The target is a polymerase nucleotidyl transferase domain-containing protein from Cytophagales.

Target sequence: MITAVQNKQQVFERVQSHQSALKQFGAARLGLFGSFVRDEQTVDSDVDIVVKFQEGQKKIRNLLDMADYLEALMGRKTDLLTWEGMAEFVRKYVSNEVEFISFTD

Starting nanobody binder (both chains are numbered sequentially): QVQLVETGGGLVQPGGSLRLSCTASGFTYESYSDHWVRQAPGKGLEWLSSIKESGGDKSYADSVKGRFTISRDNAKNTLYLQMNSLQPDDTAVYFCARLVRERGIIFGAYWGQGTQVTVSS

The predicted pose of the binder on its target:
Amino acid sequence: MITAVQNKQQVFERVQSHQSALKQFGAARLGLFGSFVRDEQTVDSDVDIVVKFQEGQKKIRNLLDMADYLEALMGRKTDLLTWEGMAEFVRKYVSNEVEFISFTD
Amino acid sequence: QVQLVETGGGLVQPGGSLRLSCTASGFTYESYSDHWVRQAPGKGLEWLSSIKESGGDKSYADSVKGRFTISRDNAKNTLYLQMNSLQPDDTAVYFCARLVRERGIIFGAYWGQGTQVTVSS
């Protein structure tokens, strides 16, 4: 049983430790936004994540697999947006607070 | 078939208050976030605030933090924006918007038609 993430640091650690799988789903970068990035999360908060895909890898299968993987990995409800597909007002909101999570090569 | 309808706009003096409402109908998604967005004359869209369907995870733009409060009444399927300390530069058309989620993916945005708020002495 995977315990639910409780804070920003746990989200970063889990994403970093599982980056190989996320890259296999086509992720170039993942970013955290929303209540977790602001340290305002509660026990009921969703984890809000934006993905920027590698060139040519934004495919529906990759997106669905990544969404399922992330929700299991975080142990709680997780919202996944694509960087490339955001509505304008969402992009302004996300860009104002997003913190990108480092992938190692 | 899906619909968001804003009400509560109007003319108010500087320093005044208004409460906007947005009633949702026809939606079948149970996971979503609701947002307030405004557009001042001749300007682009400005995101103001968001709330999750549970009533949690509230967020505010710096420009309105402390003056505006977002809330929901789930029994009425209604979103609210309480706006205090209004100033002339808050003059805009105010929209509610809903981002829907399925299988952990946010993929659709729905908009109301907007309600005018004018702050003028």

All structures and binding outcomes here are computed predictions, not measurements.

## Candidate 1

Q: In CDR2, the binder's K52 forms salt bridges with the target's D46, D48 and D79. What's the likely effect of K to L at position 52?

A: A predicted loss in binding. No reliable bound arrangement emerges, probably because leucine cannot pair with this acidic cluster. The starting design remains the current lead.

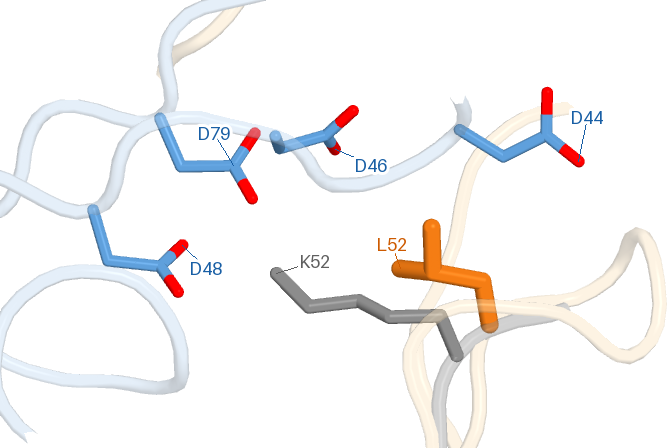
K to L at position 52, with the old side chain gray, the new one orange, and target D44, D46, D48 and D79 blue. The close-ups each come from a single predicted structure, whose polar contacts are dashed; the description keeps to bonds found in a majority of the models.

## Candidate 2

Q: In CDR3, the binder's G104 shares a backbone hydrogen bond with target L80. Will G to K at position 104 strengthen modelled binding?

A: No, predicted binding is about the same. Lysine keeps that bond, touches target A67 and forms salt bridges with D68 and E71, without evident benefit. Glycine stays.

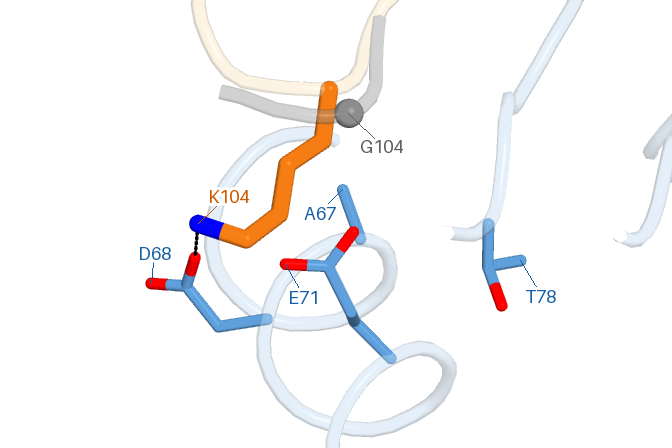
G to K at position 104, beside target A67, D68, E71 and T78.

## Candidate 3

Q: In CDR2, binder S50 grazes target Y93, and binder K58 makes a backbone hydrogen bond to target R38. Is a binder pairing S to L at position 50 with K to D at position 58 expected to gain or lose affinity?

A: It is expected to gain, and this becomes the current lead. L50 rests against target Y93, while D58 has no lasting contact. Covering the aromatic ring may help, but neither mutation is tested alone.

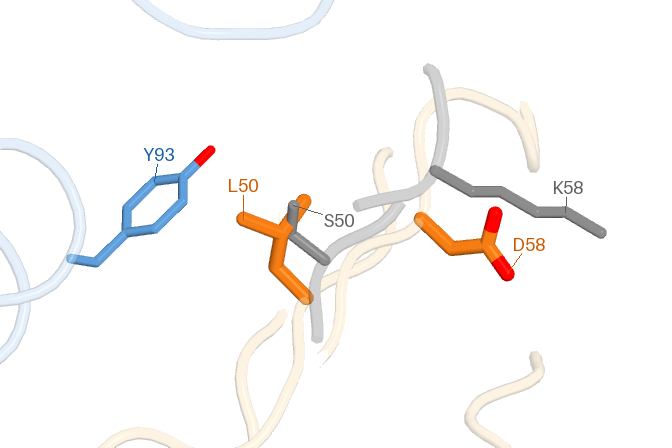
S to L at position 50 and K to D at position 58, with target Y93.

## Candidate 4

Q: In CDR3, binder R101 forms salt bridges with target E71 and D79, while binder I106 lies against target D79, L80 and L81. How do R to Q at position 101 and I to M at position 106 together affect computed affinity?

A: Predicted affinity decreases, so the pair is dropped. Q101 hydrogen-bonds to target K77, T78 and D79, and M106 still touches target D79 and L81. The lost salt bridges are a plausible cause, though this candidate alone cannot show that.

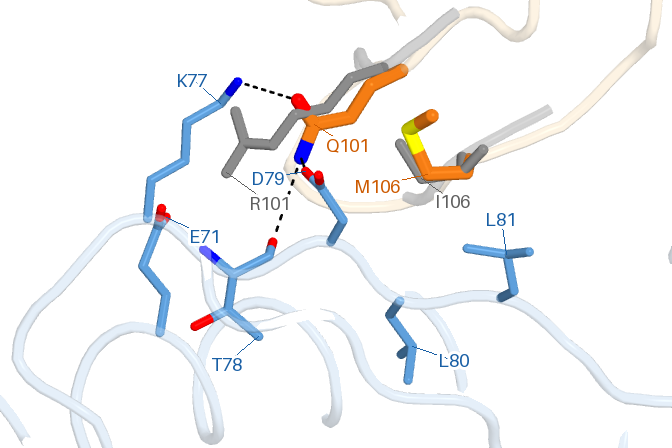
R to Q at position 101 and I to M at position 106, with target E71 and K77 through L81.

## Candidate 5

Q: The binder's I105, in CDR3, sits against L63, L64 and A67 on a target helix. Is modelled binding impaired by I to L at position 105?

A: Yes, it is predicted to be weaker. Leucine keeps these neighbors and adds target L80, so the contacts don't explain the loss. Isoleucine's shape may fit better.

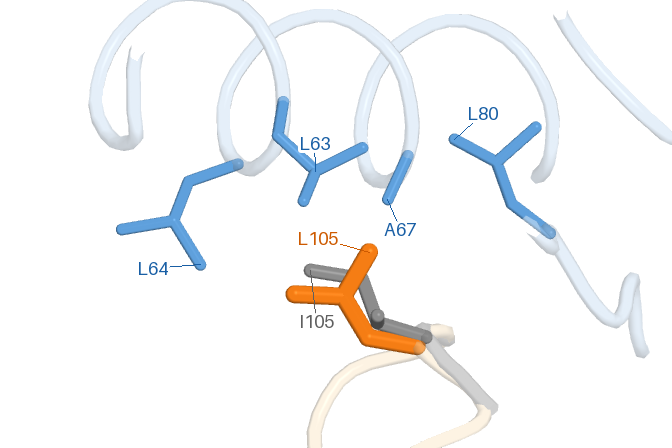
I to L at position 105, among target L63, L64, A67 and L80.

## Candidate 6

Q: Further along CDR3, binder A109 rests on target F89. What should we expect from A to G at position 109?

A: Likely no real change. Glycine only brushes F89, suggesting that alanine's methyl group contributes little. The current lead keeps A109.

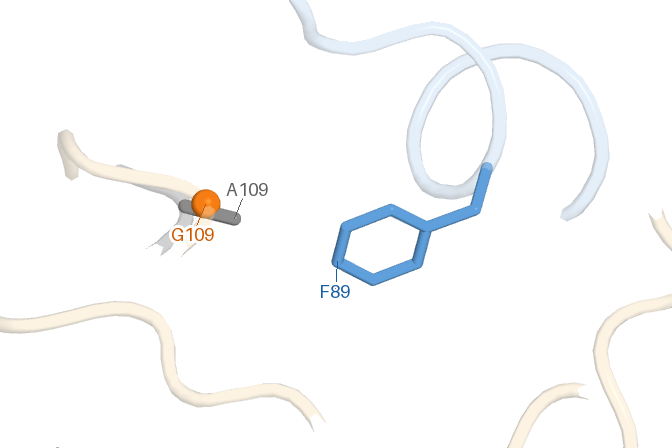
A to G at position 109, beside target F89.

## Candidate 7

Q: Is I to T at position 105, where the binder meets target L63, L64 and A67, expected to let it engage more strongly?

A: No, it is predicted to engage far less strongly, and its placement becomes uncertain. Threonine is branched like isoleucine, but is probably too small and polar for this hydrophobic patch.

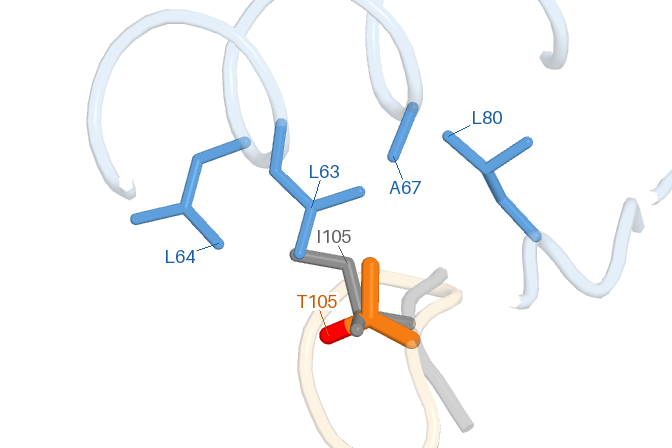
I to T at position 105, with target L63, L64, A67 and L80.

## Candidate 8

Q: Binder I106 contacts D79, L80 and L81 on a target strand. With I to M at position 106 by itself, would the binder gain or lose predicted affinity?

A: It is predicted to gain, and becomes the current lead. Methionine keeps the backbone hydrogen bond to L80 and lies against D79 and L81. No new contact explains the gain, though flexibility may ease the fit. This points to the mutation at position 101 as candidate 4's liability.

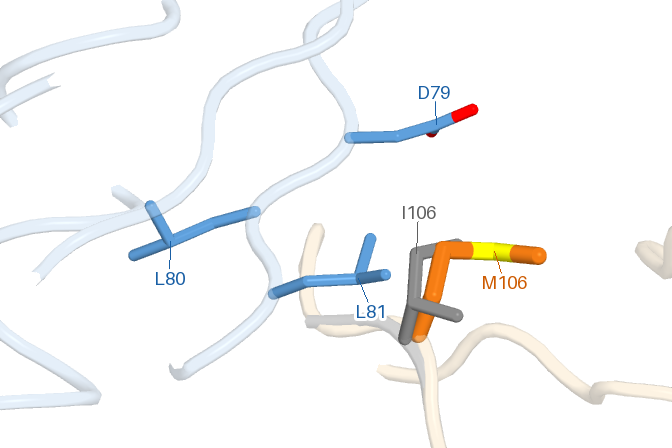
I to M at position 106, along target D79, L80 and L81.

## Candidate 9

Q: Binder M106 now covers target D79 and L81. What does M to Y at position 106 do to predicted affinity?

A: Modelled affinity falls. Tyrosine keeps those contacts and adds a hydrogen bond to D79, but its rigid ring may be harder to accommodate.

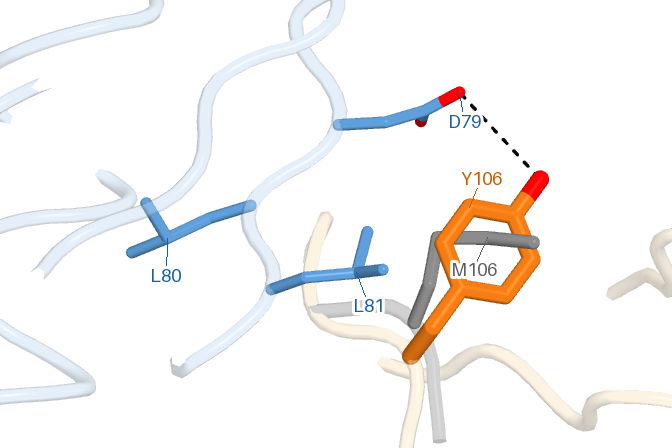
M to Y at position 106, along target D79, L80 and L81.

## Candidate 10

Q: Does computed binding suffer with M to N at position 106, replacing the same methionine over target D79 and L81?

A: Yes, predicted binding suffers badly, and no dependable complex emerges. Short, polar asparagine probably cannot supply methionine's nonpolar packing.

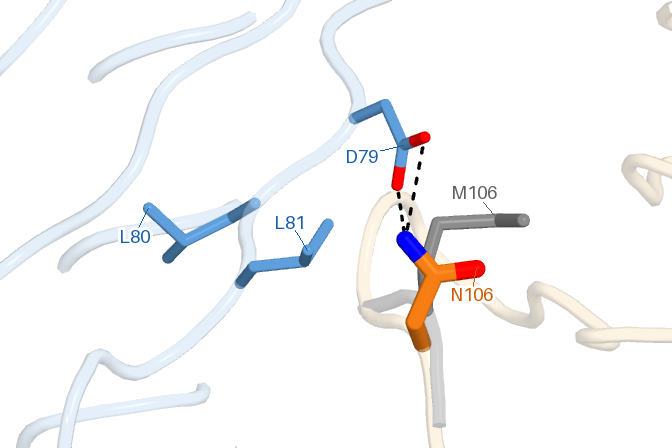
M to N at position 106, with target D79, L80 and L81.

## Candidate 11

Q: What's the likely effect of M to W at position 106, again facing target D79 and L81?

A: A large predicted loss in binding. Like tyrosine, tryptophan retains the local contacts and hydrogen-bonds to D79. The larger ring fares worse, which suggests limited room.

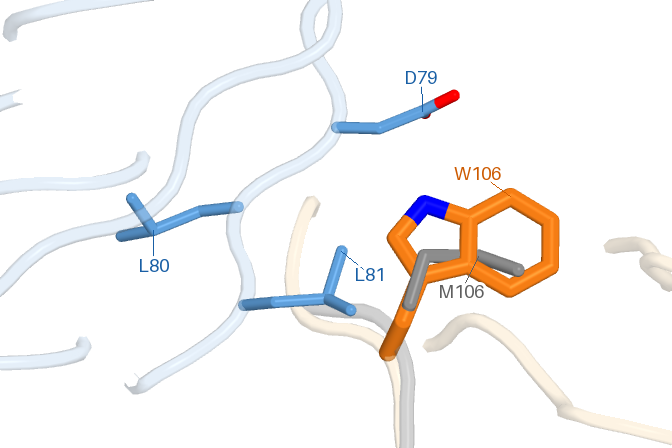
M to W at position 106, beside target D79, L80 and L81.

## Candidate 12

Q: Binder R101 pairs with target E71 and D79 and hydrogen-bonds to the backbone of target T78. Will R to A at position 101 tighten predicted binding?

A: No, binding is expected to weaken. Alanine scarcely reaches D79. Together with the glutamine result, this suggests that the site favors a long, positive side chain, despite target K77 nearby.

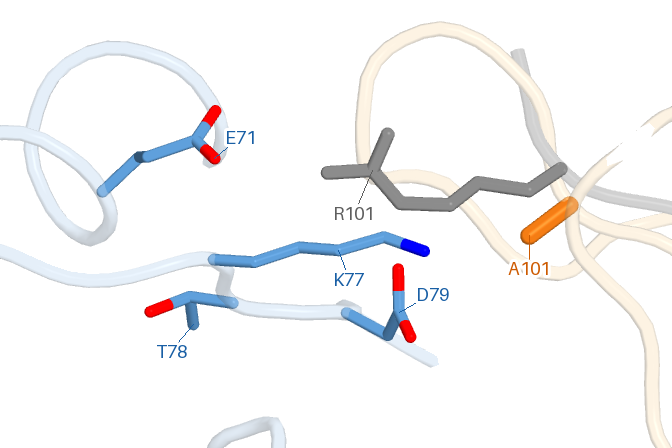
R to A at position 101, with target E71, K77, T78 and D79.

## Candidate 13

Q: Binder K52 still bridges target D46, D48 and D79. Does predicted affinity rise or fall with K to F at position 52?

A: It is predicted to fall. Phenylalanine only skims D48 and D79. As with leucine, the missing positive charge is the probable cause.

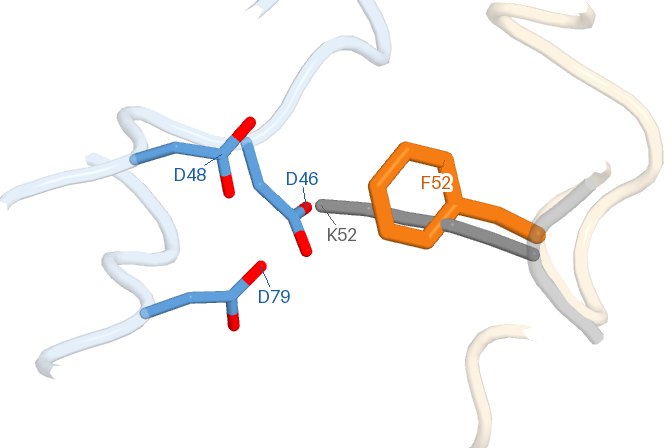
K to F at position 52, facing target D46, D48 and D79.

## Candidate 14

Q: Binder D34, in CDR1, has no consistent target contact, while binder M106 touches target D79 and L81. How does modelled affinity respond to D to E at position 34 plus M to L at position 106?

A: Computed affinity decreases. E34 stays unengaged, and L106 keeps methionine's contacts. Elsewhere, binder Y32 reaches target D48 and D79, while binder K52 loses its bridge to D79. That rearrangement may be costly, but neither mutation can be singled out.

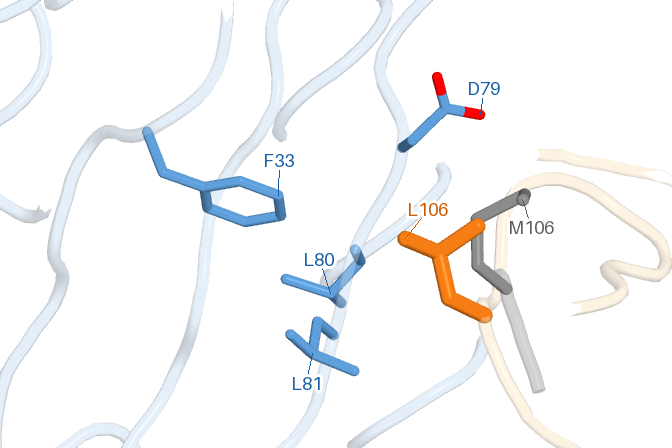
M to L at position 106, with target F33, D79, L80 and L81.

## Candidate 15

Q: In CDR3, binder R103 leans on target L64 and forms a salt bridge with target D68. Is computed binding impaired by R to I at position 103?

A: Yes, a severe loss is predicted. Isoleucine merely grazes target A67 and D68, apparently lacking the reach and charge to replace arginine.

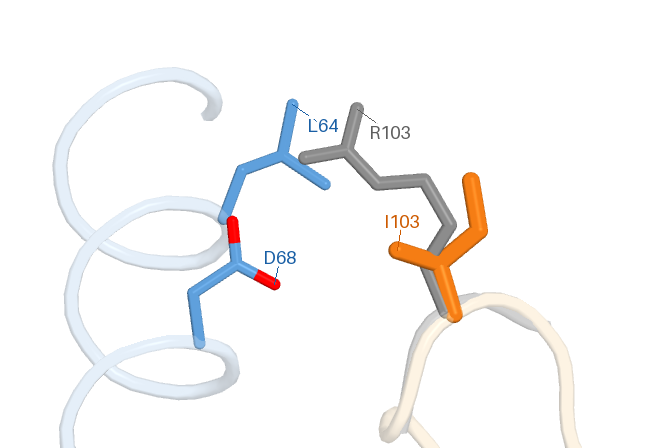
R to I at position 103, beside target L64 and D68.

## Candidate 16

Q: Binder L50 sits against target Y93. What is L to V at position 50 likely to do?

A: Likely very little. Valine still meets Y93, as binder H35 now does, so a smaller hydrophobic residue seems sufficient. The current lead keeps leucine.

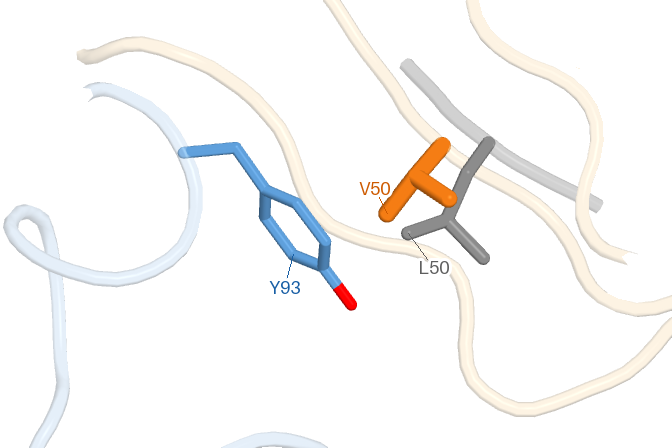
L to V at position 50, beside target Y93.

## Candidate 17

Q: Is R to V at position 103, where arginine contacts target L64 and D68, expected to make the binder hold more strongly?

A: No, its predicted hold is far weaker. Valine retains contact with L64 but loses the salt bridge. As with isoleucine, a short hydrophobic side chain seems inadequate.

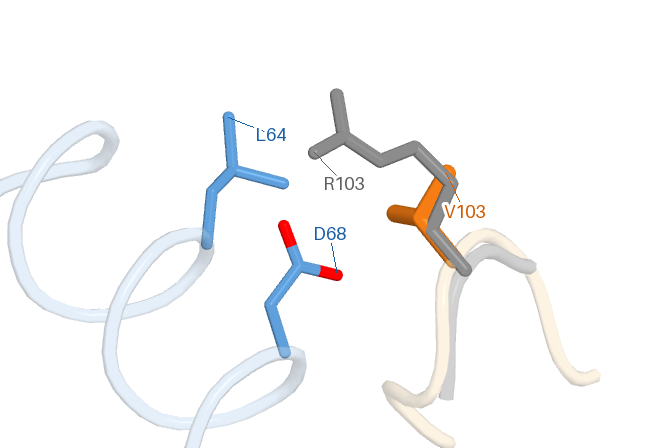
R to V at position 103, with target L64 and D68.

## Candidate 18

Q: In CDR2, binder S54 makes no persistent contact with the target. With S to N at position 54, is the binder expected to gain or lose affinity?

A: A gain is predicted, making this the current lead. Asparagine lightly touches target D44, and binder D57 settles against target S35, while binder E53 loses its salt bridge to target K77. These shifts don't clearly explain the gain.

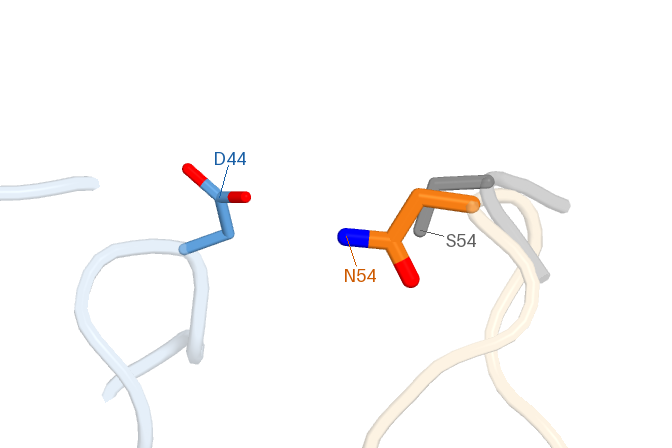
S to N at position 54, near target D44.

## The final design

Candidate 18 is the best overall, carrying S to L at position 50, S to N at position 54, K to D at position 58 and I to M at position 106. Its predicted binding is far better than the starting design's, with moderate confidence in the modelled interface.

Final sequence: QVQLVETGGGLVQPGGSLRLSCTASGFTYESYSDHWVRQAPGKGLEWLSLIKENGGDDSYADSVKGRFTISRDNAKNTLYLQMNSLQPDDTAVYFCARLVRERGIMFGAYWGQGTQVTVSS

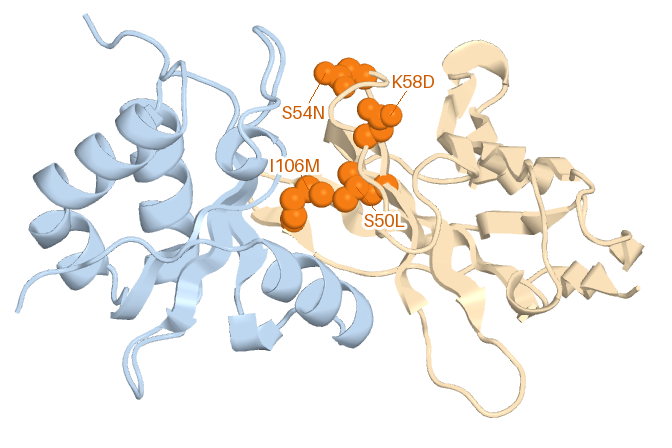
The final complex, with the target pale blue, the binder pale orange and the mutated side chains as orange spheres.

## What this target wants

The predictions favor long, positive side chains facing the target's acids: binder K52 at target D46, D48 and D79, and binder R101 at target E71 and D79. They also favor binder R103 beside target L64, although its salt bridge to D68 is absent from the final model. Every neutral replacement tried at these positions weakens predicted binding, yet extra charge at position 104 adds nothing evident.

They also favor well-fitted nonpolar residues: binder I105 on the target helix at L63, L64 and A67, and flexible binder M106 along the target strand, where the backbones of binder G104 and M106 bond to L80. Leucine or valine at binder position 50 suits target Y93, while binder H35, V37, W47 and W111 help surround target F89.

Besides keeping those positive charges, the predictions suggest avoiding small polar residues at binder positions 105 and 106, aromatic rings at 106, and even the conservative leucine at 105.